# Fitting a minibinder to a greasy, lysine-rich helical surface

A surface that mixes exposed hydrophobic side chains with lysines and arginines poses an awkward chemical problem. A binder has to cover the greasy patches while leaving the charged groups either in water or next to a suitable partner. The target here, an RNA-binding protein from the Bacteroidota/Chlorobiota group, presented such a surface along a largely helical stretch.

The target sequence, possibly just one domain of the protein, was: MKSKRKSKLLSIKDLTSEFYNSEKMKKGINEVELLNTWNKISSKQIQSRTKKLFIKENKLYIKVNSAPLRNELYNNRKILLEKFKEEHKYLLEIYFI

The starting design, an 86-residue minibinder, was: SLNLTPSERKQEIYRRMHRIASLISEFLASGGSEEAIEAVMREMRESGKFFAQNGDEDMVEFNRKVYANLVDITGDDPADFERAVN

Structure prediction before any mutation:
């Protein structure tokens, strides 16, 4: 029983290793982690208007489908960037597009 | 799912991949507890269906292999996975 379970733990670990180490998977997981942080620090109203977020050259881009909201977020970008850096220390800047 | 734009569909695929990674990490940390096994098996069926509906055959096959390894422990019916993805 324990030996069979340990063997299957190793099999599952091996199965996932190559797949999750791919560049595509690393990039996709990182974008989900950024989205999770955004959802922790933003209101439901802001979340509903968020279309997309991605990173390029350690700069975070958040696409928002409301021009008034985009301007409000831009005005607060320094505070928002500092909140993001608590979990994502590598970030250099945040842009609302 | 049927109302998702191509961009929203891509985000949902990665969200499910991230959830799968989290559940597998918890499974490994628990040493394969019964609760962790059940959570992974359920996710494999649900996400496998989503991936099949979106034509992501590589992820369907990954989910199938993980599911098969777990039913070897539990004795559950491996056909449950195929019923979920078809």
């Amino acid at each position: 029983m324990k030996s069979k379970r340990k063997s299957k733990l190793l099999s599952i670990k091996d199965l996932t290793s190559e797949f999750y180490n791919s560049e595509k998977m690393k990039k996709g997981i990182n974008e989900v982690e950024l989205l999770n942080t955004w959802n922790k620090i933003s209101s439901k109203q802001i979340q509903s208007r968020t279309k997309k977020l991605f990173i390029k050259e350690n700069k975070l881009y958040i696409k928002v489908n409301s021009a008034p909201l985009r301007n409000e977020l831009y005005n607060n970008r320094k505070i928002l960037l500092e909140k993001f850096k608590e979990e994502h220390k590598y970030l250099l800047e945040i842009y609302f597009i | 799912s049927l109302n998702l734009t191509p961009s929203e569909r891509k985000q949902e695929i990665y969200r499910r991949m991230h959830r799968i990674a989290s559940l597998i990490s918890e499974f490994l940390a628990s040493g394969g507890s019964e609760e962790a096994i059940e959570a992974v098996m359920r996710e494999m069926r649900e996400s496998g269906k989503f991936f099949a509906q979106n034509g992501d055959e590589d992820m369907v096959e990954f989910n199938r292999k993980v599911y098969a390894n777990l039913v070897d422990i539990t004795g559950d019916d491996p056909a449950d996975f195929e019923r979920a993805v078809n």

Every structure and outcome below was computed, and none rests on a binding measurement.

The starting binder met the target mainly through its first and third helices. Each variant was compared with the parent sequence, meaning the best design up to that point.

## 1. Y to E at position 14, L to D at position 28

With Y to E at position 14 and L to D at position 28, predicted affinity fell. In the parent's first helix, Y14 lay against target G28, and L28 against target L9 and K13. The variant could not be placed reliably on the target. Carboxylates probably made poor substitutes for these packing side chains, though the two effects could not be separated.

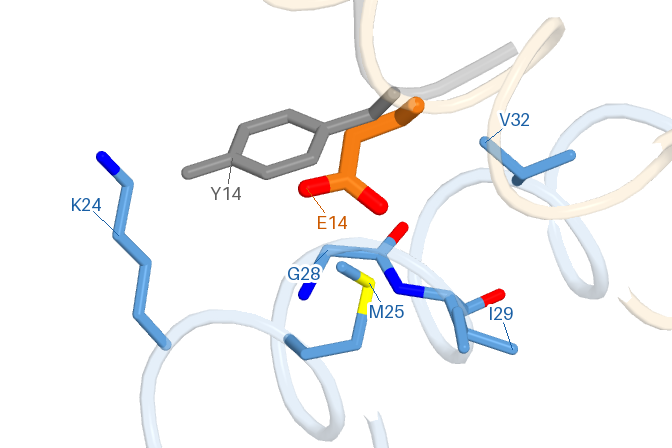
Y to E at position 14, with the variant laid onto the parent's pose near target M25, G28, I29 and V32 (old side chain gray, new one orange, target residues blue). Only one of the repeated predictions is pictured each time, with dashes for its possible hydrogen bonds; the discussion ignores those that don't recur across predictions.

## 2. F to M at position 62

Changing F to M at position 62 reduced predicted binding. From the binder's third helix, F62 had pressed against target L15, T16 and Y20, but with methionine no dependable complex emerged. Methionine is also hydrophobic, so the site may have needed the flat, rigid shape of the ring as well.

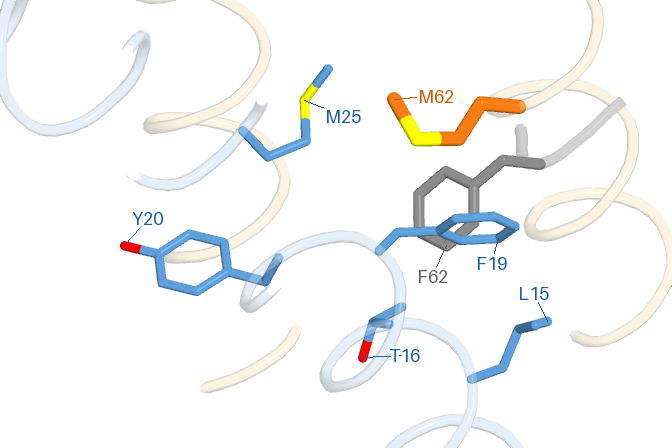
F to M at position 62, among target L15, T16, F19, Y20 and M25.

## 3. E to D at position 8, D to E at position 72

Predicted binding was essentially unchanged by E to D at position 8 together with D to E at position 72, and the parent sequence was kept. Binder position 8, in the first helix, made no lasting contact in either form. In the third helix, E72 retained a backbone hydrogen bond to target K4 and packing against target K8, but lost the salt bridge to that lysine. This ion pair apparently contributed little.

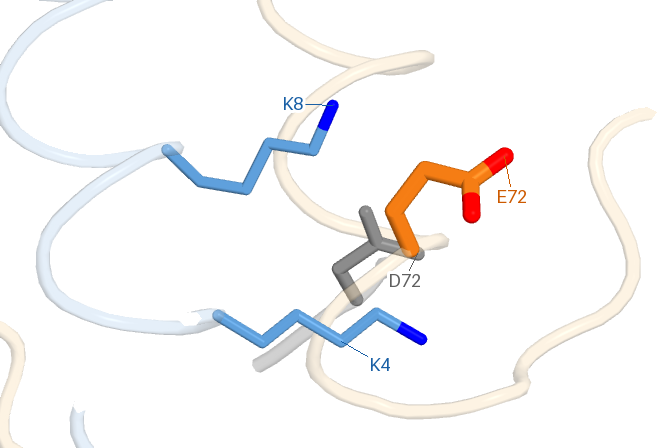
D to E at position 72, beside target K4 and K8.

## 4. F to A at position 27, D to E at position 72

A variant combining F to A at position 27 with D to E at position 72 scored about level with the parent sequence and was not kept. In the first helix, F27 had covered target L9 and I12, whereas alanine reached only L9. E72 held the salt bridge to target K8 but lost the backbone hydrogen bond to K4. New packing may have compensated, as binder I24, L28 and M59 picked up target I12, L10 and M25, respectively.

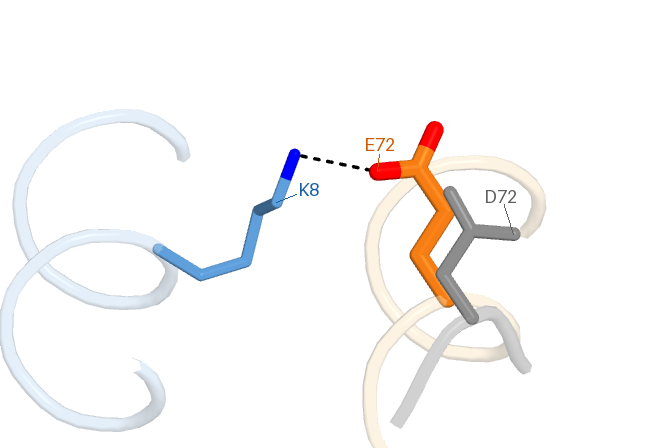
D to E at position 72 near target K8, with the old binder laid onto the new pose.

## 5. F to Y at position 62

Predicted affinity fell with F to Y at position 62. Phenylalanine had nestled against target L15, T16 and Y20, while the tyrosine variant's placement was uncertain. Tyrosine adds only a hydroxyl, which needs both room and a hydrogen-bond partner. Along with the methionine result, this suggested a snug site suited to a plain aromatic ring.

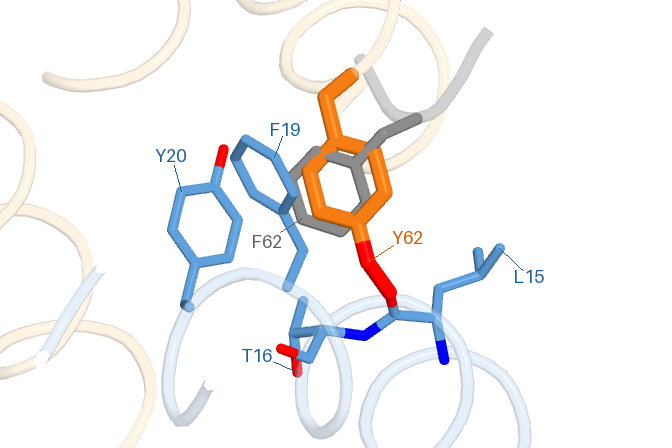
F to Y at position 62, with target L15, T16, F19 and Y20.

## 6. Y to E at position 14, F to P at position 27

The pairing of Y to E at position 14 and F to P at position 27 scored below the parent sequence. Both lost rings had touched the target, Y14 at G28 and F27 at L9 and I12, and no trustworthy arrangement replaced those contacts. Since alanine had been tolerated at position 27, likelier causes were proline's disruption of the helix, the new charge at position 14, or both.

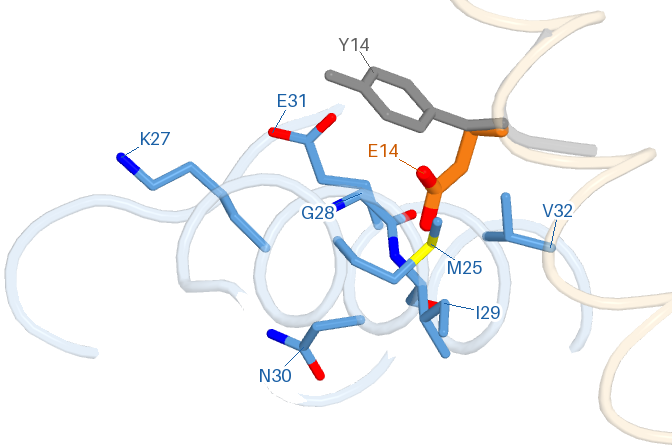
Y to E at position 14, with the variant laid onto the parent's pose near target M25, G28, I29 and V32.

## 7. G to Y at position 32

The mutation G to Y at position 32 reduced predicted binding. In the loop after the binder's first helix, G32 had formed a backbone hydrogen bond to target R5. The variant had no well-defined binding mode. Glycine can adopt backbone angles that strain other residues, and the loop may have depended on that freedom.

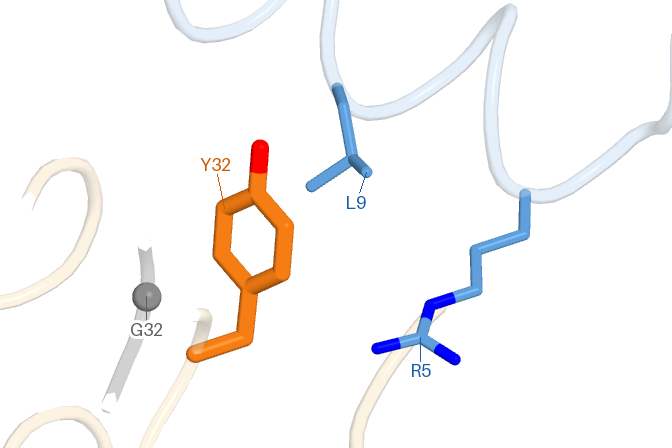
G to Y at position 32, near target R5 and L9.

## 8. F to I at position 27, G to P at position 32

When F to I at position 27 came with G to P at position 32, predicted affinity fell. The parent used these positions to pack against target L9 and I12 and to hydrogen bond with R5, but the variant's complex was too uncertain to interpret. Proline could have distorted the loop, although a cost from the branched isoleucine could not be excluded.

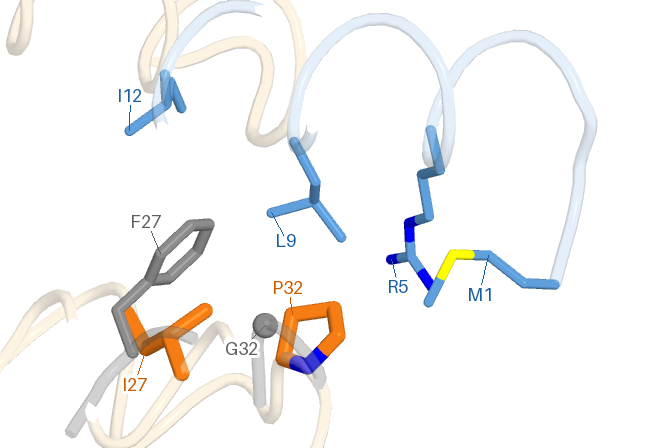
G to P at position 32 and F to I at position 27, with target M1, R5, L9 and I12.

## 9. R to K at position 15, I to V at position 73

Together, R to K at position 15 and I to V at position 73 reduced predicted binding. R15, in the first helix, had only grazed target V32, while I73, in the third, rested against target R5 and K8. The variant found no convincing fit. Valine may have been too short to reach the hydrocarbon stems of those basic residues, but neither mutation was tested alone.

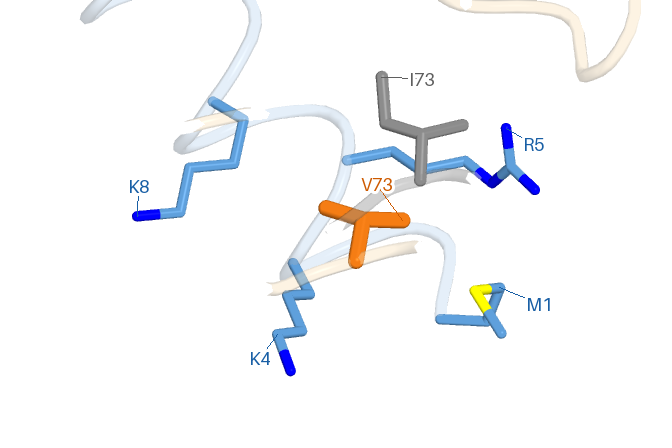
I to V at position 73, near target M1, K4, R5 and K8.

## 10. D to E at position 56

Predicted affinity rose sharply with D to E at position 56, and this variant became the parent sequence. In the loop before the third helix, D56 had no stable target contact, whereas E56 just brushed target K24. Binder V66 also gained packing against target I12. Glutamate's extra methylene may have brought its charge closer to the lysine, but these small changes did not explain so large a gain.

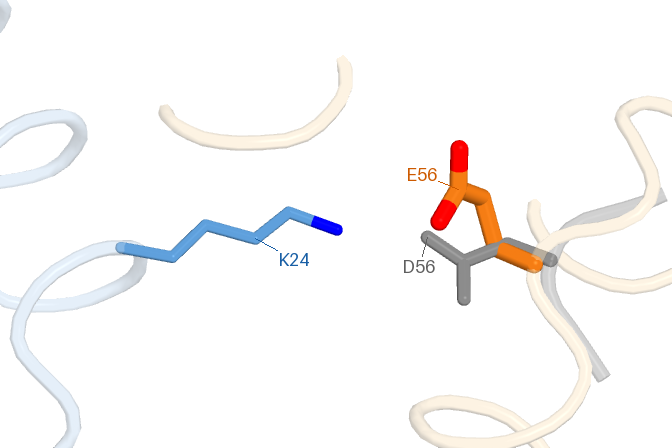
D to E at position 56, beside target K24.

## 11. E to F at position 56

The variant with E to F at position 56 scored below the parent sequence, so glutamate stayed. The ring packed against target M25 in place of the light touch on K24. That new hydrophobic contact apparently did not make up for removing a polar side chain from this loop.

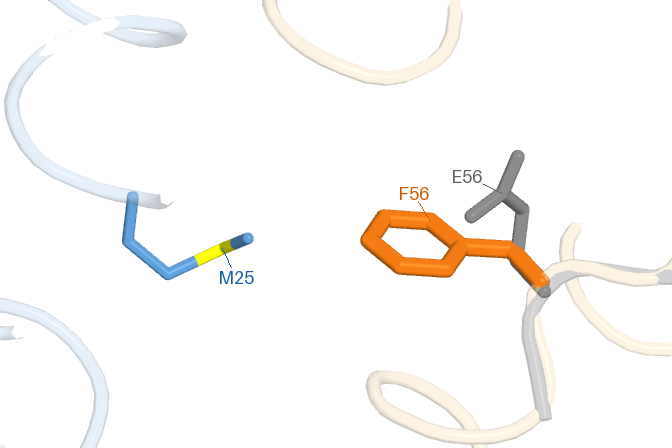
E to F at position 56 near target M25, with the old binder laid onto the new pose.

## 12. H to Q at position 18, D to E at position 72

Making H to Q at position 18 and D to E at position 72 left predicted binding about the same, and the parent sequence stood. H18, in the first helix, had packed against target I29, V32 and E33, while glutamine held no steady contact. E72 lost the salt bridge to target K8 but kept its other contacts. A new hydrogen bond from binder Q11 to target N36 may have offset the losses.

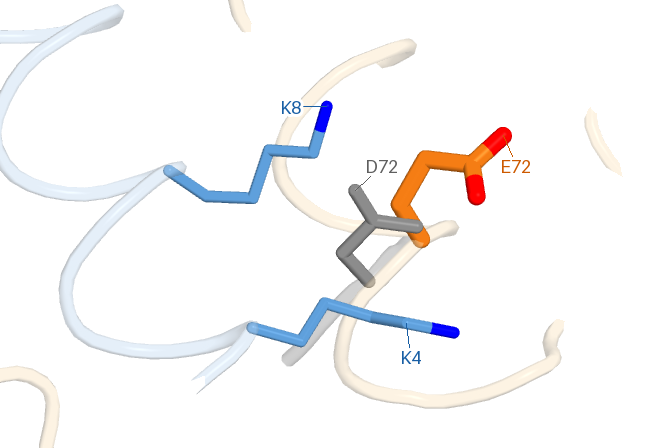
D to E at position 72, with target K4 and K8.

## 13. H to Q at position 18, A to F at position 21

Predicted binding improved with H to Q at position 18 and A to F at position 21, and both were carried forward. In the first helix, A21 had touched only target Y20, but phenylalanine spread across T16, F19, Y20 and M25. Q18 kept only target I29.

Elsewhere, binder Q11 gained its hydrogen bond to target N36, Y14 reached target I29, and D58 met target K24. Target Y20 lost its backbone hydrogen bonds with binder positions 17 and 21 and its packing with F62. Fuller coverage of the hydrophobic patch by F21 was a plausible cause of the gain, though no variant isolated it.

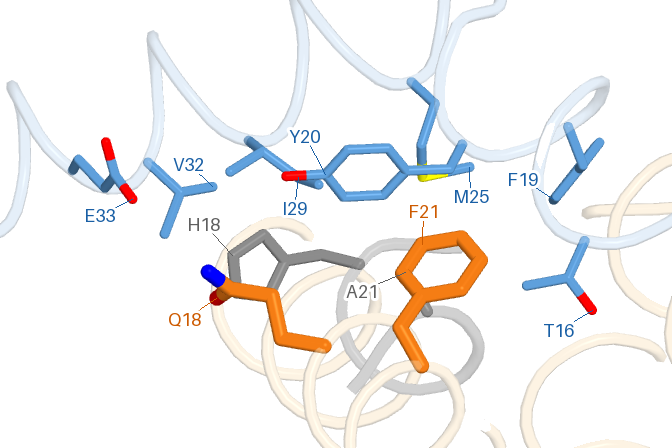
A to F at position 21 and H to Q at position 18, with target T16, F19, Y20, M25, I29, V32 and E33.

## 14. F to Y at position 27

Predicted affinity held steady after F to Y at position 27, and the mutation was not adopted. Either ring leaned on target L9. Unlike position 62, this site accepted a hydroxyl, perhaps because it could remain in water.

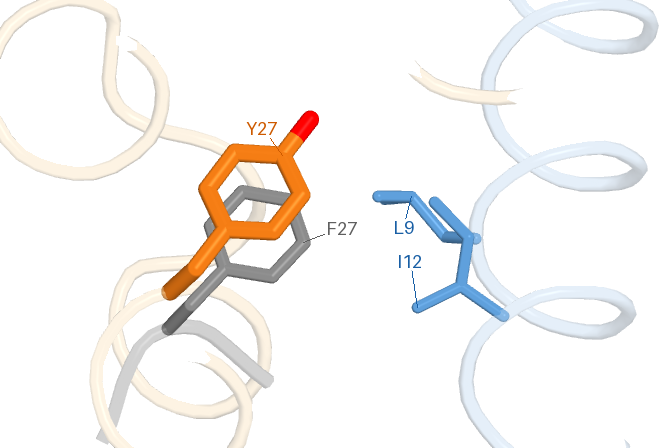
F to Y at position 27, near target L9 and I12.

## 15. S to L at position 7

With S to L at position 7, the variant scored far above the parent sequence and replaced it. Near the start of the first helix, serine had scarcely reached target L35. Leucine packed against L35, loop residue T50 and strand residue K51, and binder K10 gained contact with target V32. The larger nonpolar side chain probably extended the interface by burying surface that serine had left open.

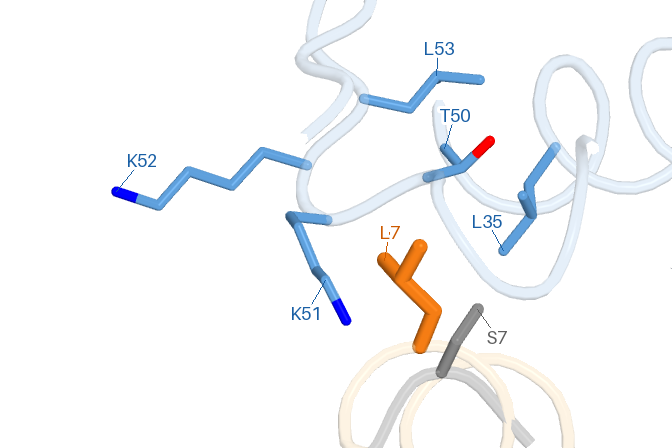
S to L at position 7, with target L35, T50, K51, K52 and L53.

## 16. E to Y at position 56

Changing E to Y at position 56 left predicted binding roughly unchanged, and glutamate was retained. In this parent, E56 formed a salt bridge with target K24, while tyrosine made no persistent contact. The ion pair therefore seemed dispensable here. The contacts did not explain why tyrosine was tolerated when phenylalanine was not, although the two were tried in different parents.

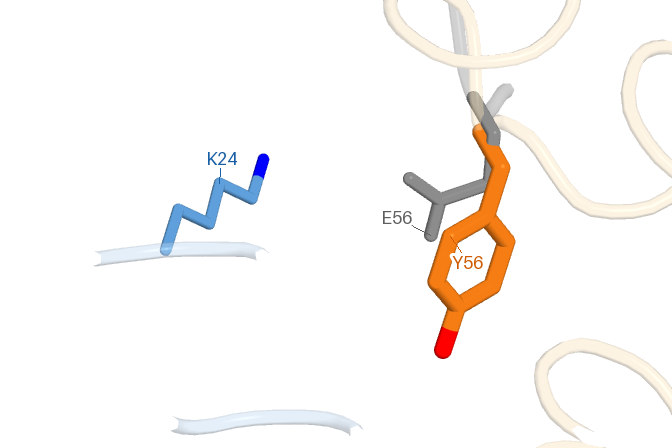
E to Y at position 56, beside target K24.

## What this target wants from a binder

The best design was variant 15: SLNLTPLERKQEIYRRMQRIFSLISEFLASGGSEEAIEAVMREMRESGKFFAQNGEEDMVEFNRKVYANLVDITGDDPADFERAVN

It carried S to L at position 7, H to Q at position 18, A to F at position 21 and D to E at position 56. Its predicted binding was far better than that of the start, and its interface was modelled with confidence.

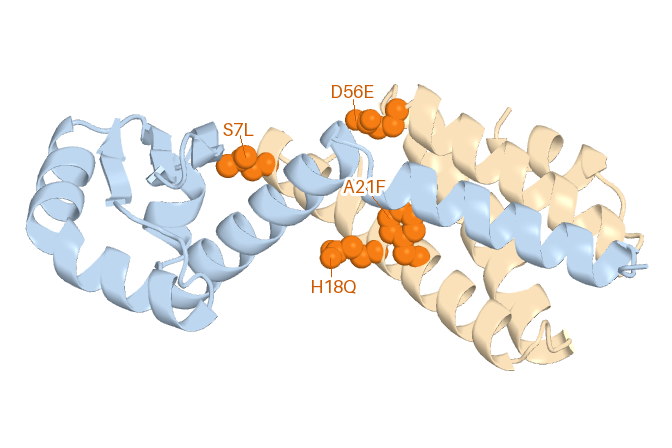
The whole final complex, with the target pale blue, the binder pale orange and the side chains that differ from the start as orange spheres.

The predictions favored a long hydrophobic face on the binder. At its center, phenylalanines at positions 21 and 62 together covered target L15, T16, F19, Y20 and M25. Toward one end, binder Y14 lay over target M25, G28, I29 and V32, and leucine at position 7 reached L35, T50 and K51. Toward the other, binder L28, V66, L70 and I73 supplied aliphatic packing along target K8 to L15.

Around that face, the predictions favored glycine at position 32, with its backbone bonded to target R5, and glutamate over aspartate at position 56 near target K24, though tyrosine served about as well in the final background. Position 27 accepted alanine or tyrosine, and position 72 either acid.

The single mutations to avoid were methionine or tyrosine at position 62, tyrosine at 32 and phenylalanine at 56. Acids at 14 and 28, prolines at 27 and 32, and valine at 73 also accompanied lower predicted affinity, but each was tested only alongside another mutation.